# Fitting a minibinder to the strands of a leucine-rich repeat protein

An exposed protein strand poses a double problem: its backbone needs hydrogen-bond partners, while its side chains, whether oily, polar or charged, need compatible neighbours. Here a 64-residue minibinder faces such strands on a leucine-rich repeat protein from Haloactinospora alba. Every structure and outcome below is computed, and none is measured.

Target sequence, possibly one domain of the protein: MTELTLSNCPRVEEIPAGSLDSLSLSGAGWRDMSPLASQRSLRTLKLEVDNLEDITALARLPHLAELDLSECRSVNGLRPLLDMPSLTHLQVPDESWTFTESGTLTPALTELKARGANVTVLDARDIS

Starting binder: SLDLLLPPPDAKIFAVELKHDGKIESVEVNNGKILKKEIFTPNHWKVTIEPTSKKPVEVRFREN

Computed backbone of the complex, before any changes:
């Protein structure tokens, strides 16, 4: 079990493939997830990446079960997550890309919940 | 060993936290200065690093 947390790091260019079970990353210049496409052993991923837009590369992670996007602000759609059969826990923020204009969850999140995934929507204003 | 090559971050100071099943013996940093090293357990280290150049910072954790 190897868990890595990178704070204020814009990118990781070299991590040995197949060595990492958990990654938490913040401080991002990333617009897509292609830097992580080779980390096939990942089970848990947390991203605090303000400029992240394209998550399609996450569909290449065959074992990713827990994904936390609650601190991401710019993601351009969640449909790639439907290709990830191992995904069981998803946290997303209360943002325009998680809801339709009518205020319901997007079709991708609705389908993930229908498959039995635990989908949690976190609000940055969620302070008691 | 775990060898990381980290491009210079937008922020000057960044942190690398490793939790590992094996005992961590040491950490080496090139092109950066360790400002703080926290050893929570023999398997759980966190280093806070200030880059010292525009070259990528190299962080190497060594294990048994």
């Amino acid at each position: 079990m190897t868990e890595l947390t990178l704070s204020n790091c814009p990118r990781v260019e070299e991590i040995p493939a197949g060595s990492l079970d958990s990654l938490s990353l913040s401080g991002a210049g990333w617009r897509d997830m292609s830097p992580l496409a080779s980390q096939r052993s990942l089970r848990t991923l947390k991203l605090e990446v303000d400029n992240l837009e394209d998550i399609t590369a996450l569909a290449r992670l065959p074992h990713l079960a827990e994904l936390d996007l609650s601190e991401c602000r710019s993601v351009n759609g969640l449909r790639p997550l439907l290709d990830m059969p191992s995904l069981t826990h998803l946290q997303v923020p209360d943002e325009s890309w998680t809801f339709t204009e009518s205020g319901t969850l997007t079709p991708a999140l609705t389908e993930l919940k229908a498959r039995g995934a635990n989908v949690t929507v976190l609000d940055a204003r969620d302070i008691s | 060993s775990l060898d990381l090559l980290l491009p210079p971050p937008d922020a000057k100071i960044f942190a690398v936290e490793l939790k590992h099943d094996g005992k961590i013996e040491s950490v080496e940093v090139n092109n950066g200065k360790i400002l703080k090293k926290e050893i929570f357990t023999p398997n759980h280290w966190k280093v806070t690093i200030e880059p010292t150049s525009k070259k990528p910072v190299e962080v190497r954790f060594r294990e048994n």

At the start, binder strand 2 and the following loop form backbone hydrogen bonds with target M1, E3, T5 and S7, while strand 1 rests against target L4, P10, R11 and E13. Each trial mutates the reference, the best design so far. Residues belong to the binder unless labelled as the target's.

## Trial 1: P7K, P9K, A15T

In strand 1, P7 lies against target R11 and E13, and P9 against target P10. In strand 2, A15 pairs with the backbone of target S7.

Predicted affinity increases, and this becomes the reference. T15 adds a hydrogen bond to target S7, a possible source of the gain. K7 makes little contact, and K9 sits near the like-charged target R11.

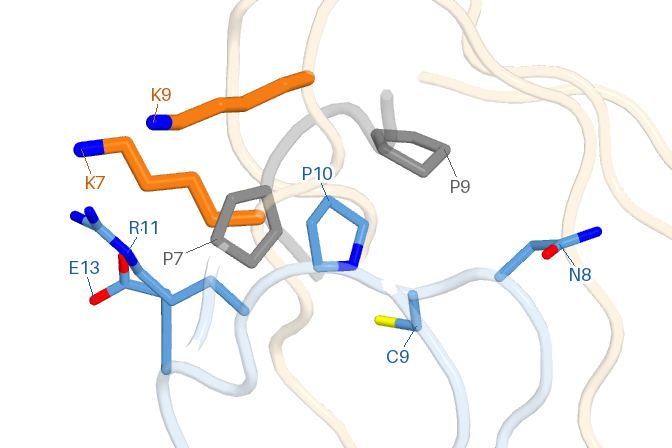
P7K and P9K near target P10, R11 and E13, with old side chains gray, new ones orange and target residues blue. Each close-up shows one of several predicted models, with close polar atoms joined by dashes; the description keeps to bonds found in a majority of the models.

## Trial 2: L6M, D10E, K33E

L6 in strand 1 grazes target L6, while loop residue D10 and K33 in strand 4 have no lasting contact.

The variant is a poorer predicted binder and is dropped. M6 reaches target V12, but F14 loses target N8. These contacts do not reveal which mutation is responsible.

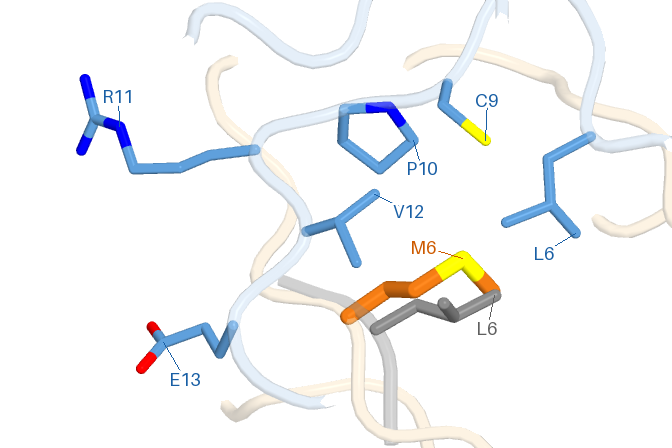
L6M near target L6, P10 and V12.

## Trial 3: L2F, D10E, H20R, V27I

H20 hydrogen-bonds to target T2. L2, D10 and V27 do not steadily engage the target.

The set is predicted to be advantageous and is carried forward. F2 spreads across target T2, L4, I15 and P16, and R20 adds packing to the bond with target T2. E10 and I27 stay unengaged. Burial of the aromatic ring plausibly contributes.

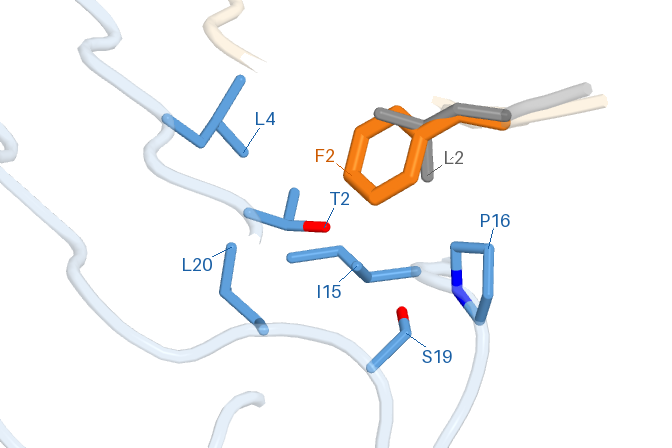
L2F among target T2, L4, I15 and P16.

## Trial 4: F2L, L5P, F40I

F2 covers that largely nonpolar patch, L5 pairs with the backbone of target E13 and E14, and F40 in strand 4 has no steady partner.

Predicted affinity decreases sharply, so the reference stands. The binder shifts, L2 disengages, and P5 meets target P16. Proline cannot donate a backbone hydrogen bond, and losing both the pairing and the ring may explain the drop.

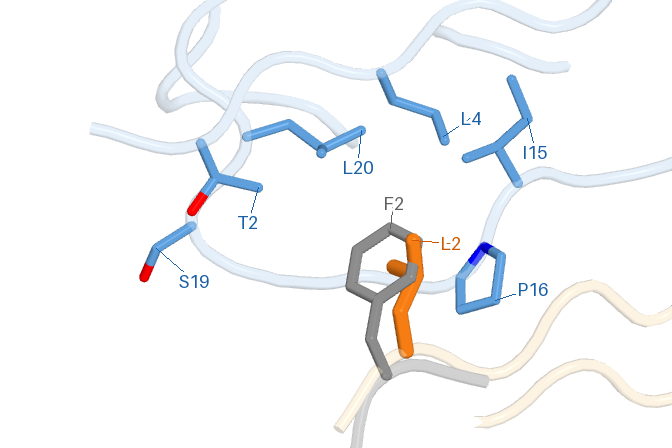
F2L beside target T2, L4, I15 and P16.

## Trial 5: D3T, L5A, V16A, R20Q

D3 brushes target E14 through P16, and L5 pairs with target E13 and E14. V16 rests on target L6, and R20 bonds to target T2.

These mutations are expected to hurt and are not kept. Both alanines make only faint contact, and Q20 loses the hydrogen bond. The shortened side chains probably leave gaps.

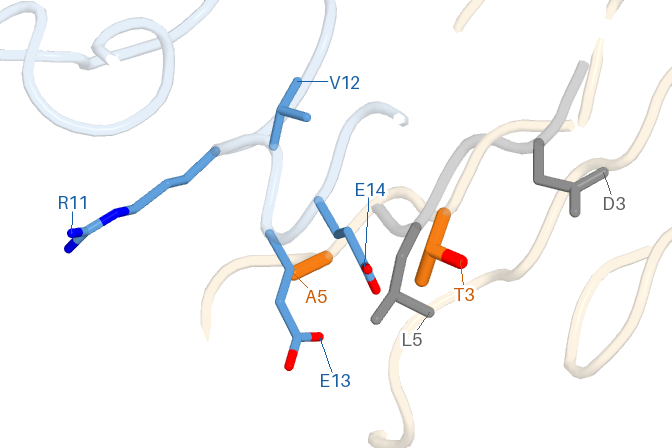
L5A and D3T near target R11 through E14, with the old binder overlaid on the new pose.

## Trial 6: K7I, V16K, L18K

In the reference, K7 pairs with the backbone of target R11, V16 contacts target L6, and L18 skims target T2 through L4.

The combination is predicted to be severely damaging and is discarded. No reliable complex emerges, so new contacts cannot be read. Placing charged lysines beside target leucines is one plausible cost.

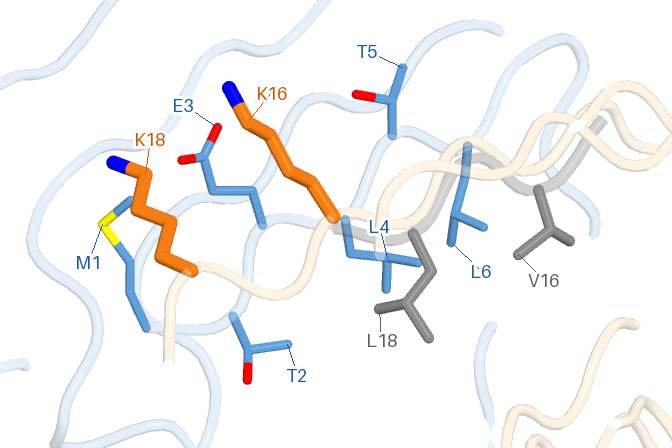
V16K and L18K near target L4 and L6, with the variant overlaid on the earlier pose.

## Trial 7: L6E, K7V, L18F, R20L

L6 sits against target P10 and V12, K7 pairs with target R11, L18 skims target T2 through L4, and R20 bonds to target T2.

This is a far poorer predicted binder, and the reference stays. Its placement is uncertain, though glutamate at position 6 would presumably suit those nonpolar neighbours badly.

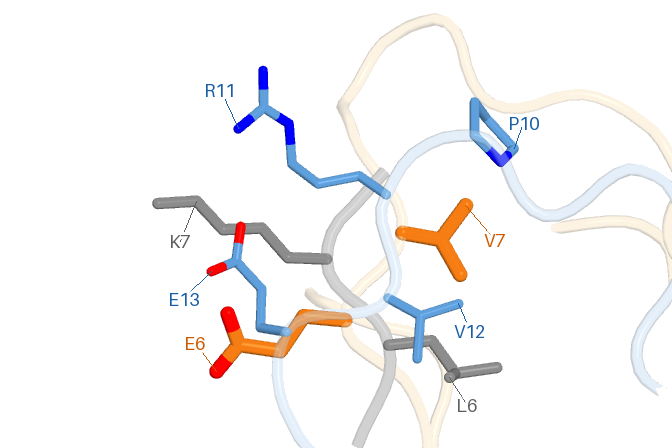
L6E and K7V beside target P10 through E13.

## Trial 8: L5P, L6M, P8I

Along strand 1, L5 pairs with target E13 and E14, L6 contacts target P10 and V12, and P8 grazes target P10.

The result is a better predicted binder and becomes the reference. In a shifted pose, P5 meets target P16, M6 target L4 and I15, and I8 target C9. L4 gains target L20 and K7 pairs with target E13, although F2 loses target L4 and P16. L5P and L6M each appeared in rejected variants, so their value seems to depend on the accompanying mutations.

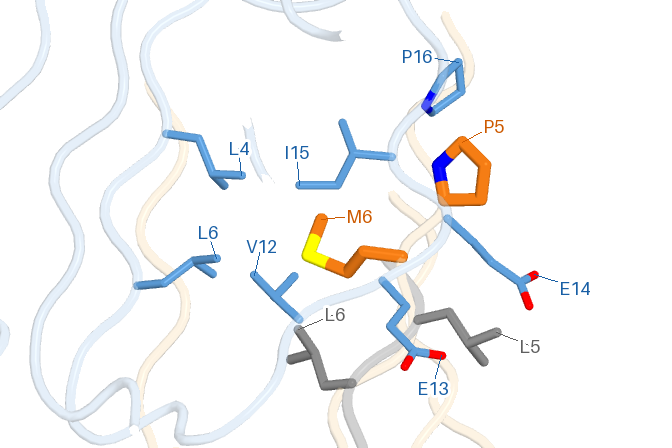
L6M and L5P near target L4, I15 and P16, with the old binder overlaid on the new pose.

## Trial 9: M6V, L18R, D21A

M6 lies on target L4 and I15, and L18 brushes target T2 and E3. Loop residue D21 holds target M1 through hydrogen bonds and packing.

Predicted affinity decreases greatly, and the variant is dropped. V6 still finds nonpolar partners and R18 reaches target T2, but A21 scarcely meets target M1. Releasing that end of the pairing is a likely cost.

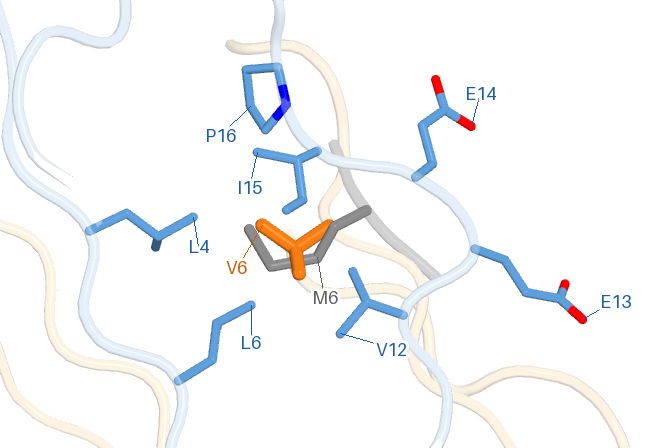
M6V among target L4, L6, I15 and P16.

## Trial 10: F2Q, L4T, E17Y

F2 touches target T2, L4 touches target L20, and E17 pairs with target T5.

The set is expected to hurt badly and is rejected. Y17 keeps the pairing and adds packing on target T5, but Q2 disengages and T4 moves to target P16. Making two hydrophobic positions polar may outweigh the added contact.

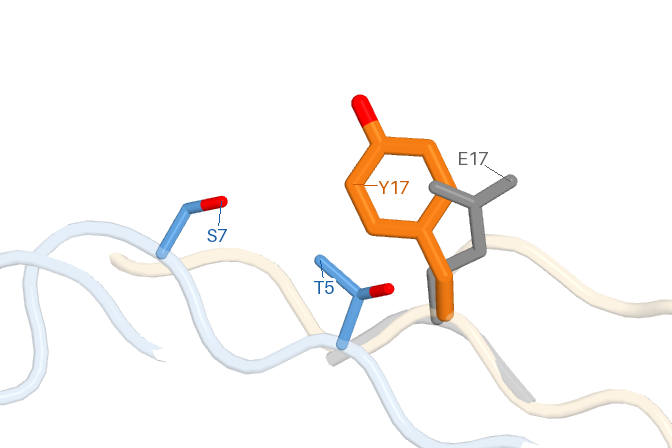
E17Y beside target T5 and S7.

## Trial 11: E10D, T15I, D21E

E10 now touches target P10 and forms a salt bridge with target R11. T15 pairs with target S7, and D21 with target M1.

The mutations are predicted to be tolerated, with about the same result, so the reference is retained. D10 keeps the salt bridge, I15 rests on target S7, and both backbone pairings survive, which probably explains the tie.

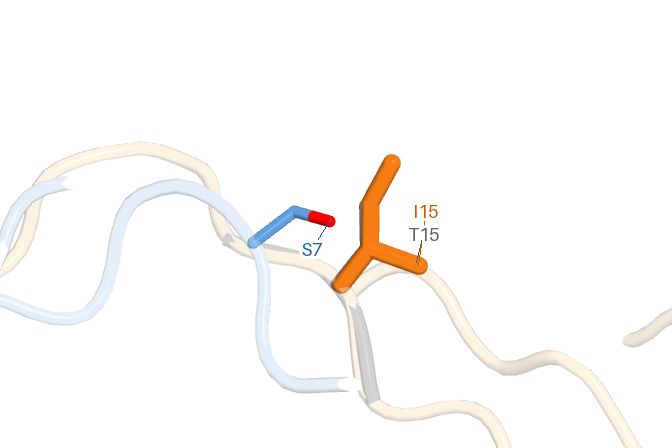
T15I beside target S7.

## Trial 12: I13V, V16Q, R20Y

V16 rests on target L6. Loop residue I13 only grazes target N8, as R20 now does target M1 and T2.

A large decrease in predicted affinity leaves the reference in place. The contacts hardly change and do not explain it, though polar Q16 may be costly to bury against target L6.

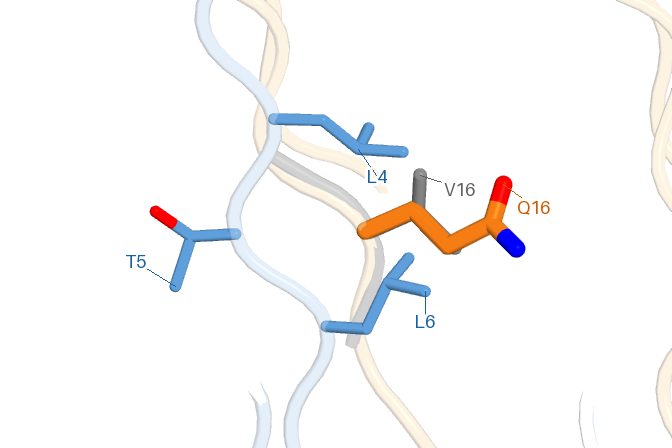
V16Q beside target L4, T5 and L6.

## Trial 13: M6Q, K9E, D21N

M6 contacts target L4 and I15, and D21 holds target M1. K9 now pairs with target R11 and forms a salt bridge with target E13.

This set is predicted to be highly damaging and is discarded. The binder shifts, Q6 and E9 lose steady contact, and N21 keeps only the backbone pairing and packing with target M1. Lost hydrophobic burial and repulsion from target E13 could both contribute.

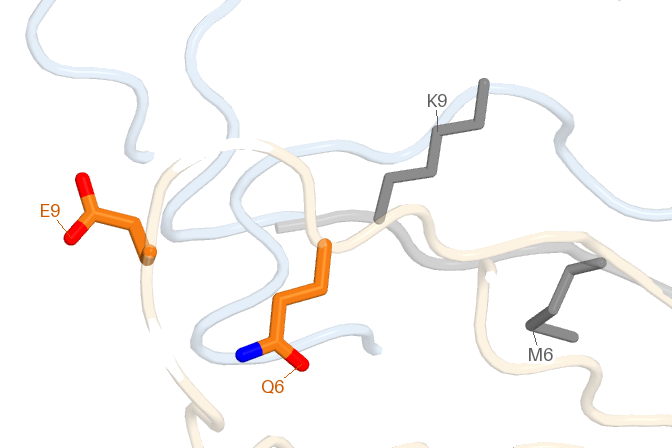
M6Q and K9E, with the old binder overlaid on the new pose and no target residues drawn.

## Trial 14: F14Y, K19L, R20E

In strand 2, F14 covers target N8 and C9, K19 pairs with target E3, and R20 brushes target M1 and T2.

The variant is a much poorer predicted binder and is not kept. Y14 and L19 retain their partners, and E20 bonds to target T2, so contacts offer no explanation. Removing positive charge near target E3 might matter.

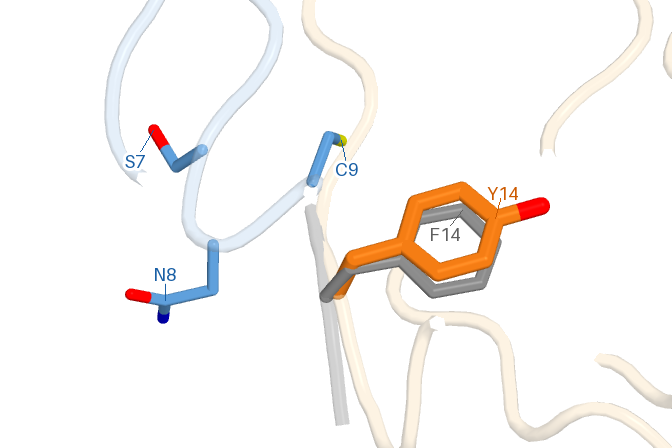
F14Y beside target S7, N8 and C9.

## Trial 15: I8M, F14W, V16L, E17S

I8 touches target C9, F14 target N8 and C9, and V16 target L6. E17 pairs with target T5.

Predicted affinity decreases steeply, and the reference holds. M8, W14 and L16 each reach more partners, and S17 stays paired. However, positions 8 and 14 leave target C9, and L4 leaves target L20. The longer or bulkier side chains may distort the fit.

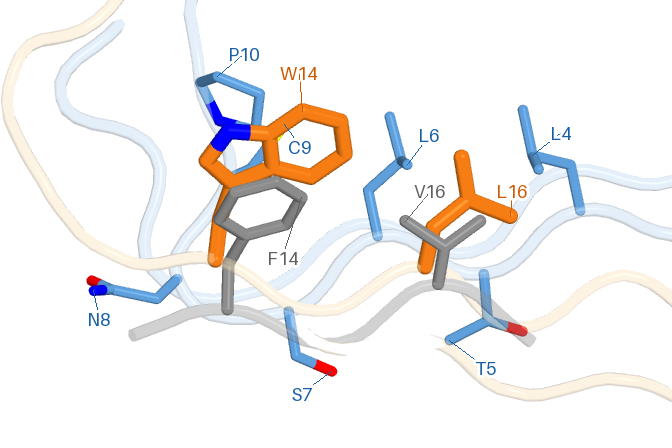
F14W and V16L near target L4, L6, N8 and P10.

## Trial 16: P5I, E10M, F14M

P5 lies on target P16, E10 bridges to target R11, and F14 covers target N8 and C9.

Expected to hurt considerably, these mutations are dropped. I5 makes faint contact, M10 disengages, and M14 keeps only target C9. K9 also loses its salt bridge, so weaker charge pairing and looser packing are both candidates.

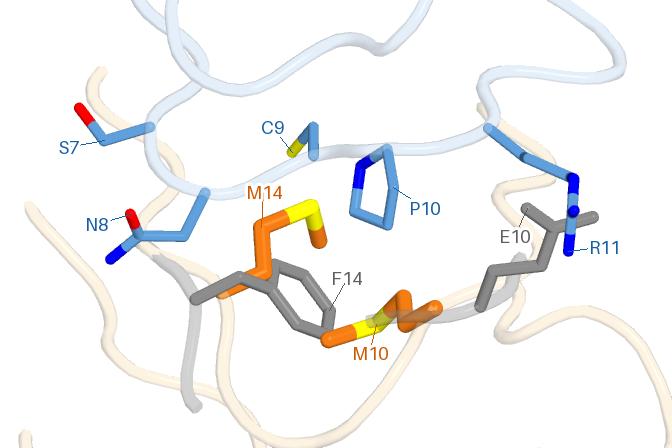
F14M and E10M near target N8, C9 and R11.

## Trial 17: F14H, E17M, D21L

F14 sits on target N8 and C9, E17 pairs with target T5, and D21 holds target M1.

The combination is predicted to be strongly damaging and is rejected. Without a dependable pose, the cause is unclear, though losing the phenyl ring and the aspartate may loosen both ends of strand 2.

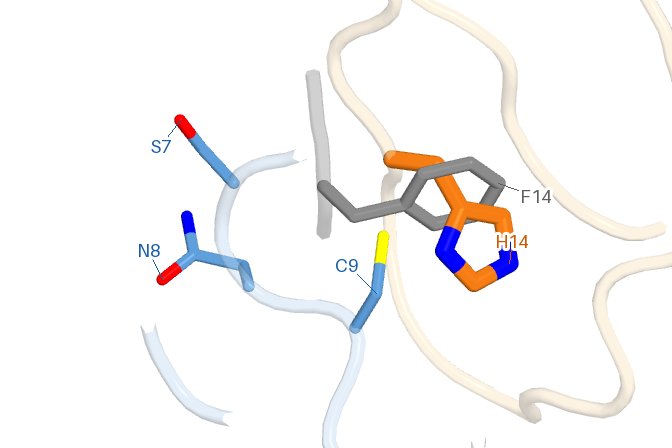
F14H beside target S7, N8 and C9.

## What this target wants from a binder

The best design comes from trial 8 and is a far better predicted binder than the start. It carries L2F, L5P, L6M, P7K, P8I, P9K, D10E, A15T, H20R and V27I.

Final binder: SFDLPMKIKEAKIFTVELKRDGKIESIEVNNGKILKKEIFTPNHWKVTIEPTSKKPVEVRFREN

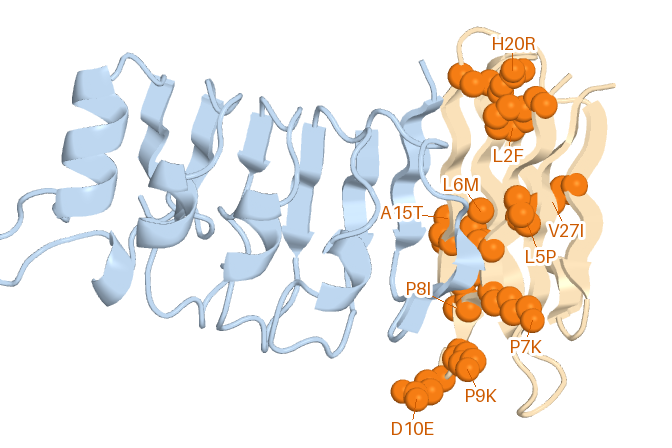
The final complex, with the target pale blue, the binder pale orange and side chains that differ from the start as orange spheres.

The predictions favor backbone pairing along both binder strands: K7 and K9 with target E13 and R11, and T15, E17, K19 and the adjoining D21 with target S7, T5, E3 and M1. Because mutations came in groups, individual side-chain preferences remain inferences.

For packing, they favor nonpolar side chains: F2 on target T2, L4 on target L20, P5 on target P16, M6 on target L4 and I15, I8 on target C9, F14 on target N8 and C9, and V16 on target L6. For charge, they favor K7 and K9 opposite target E14 and E13, an acid at position 10 for target R11, and another at position 21 by target M1. Position 15 accepts threonine or isoleucine.

The predictions argue against polar or charged residues at positions 2, 4, 6 and 16, replacing F14, reversing the charge of K9, and removing the acid at position 21.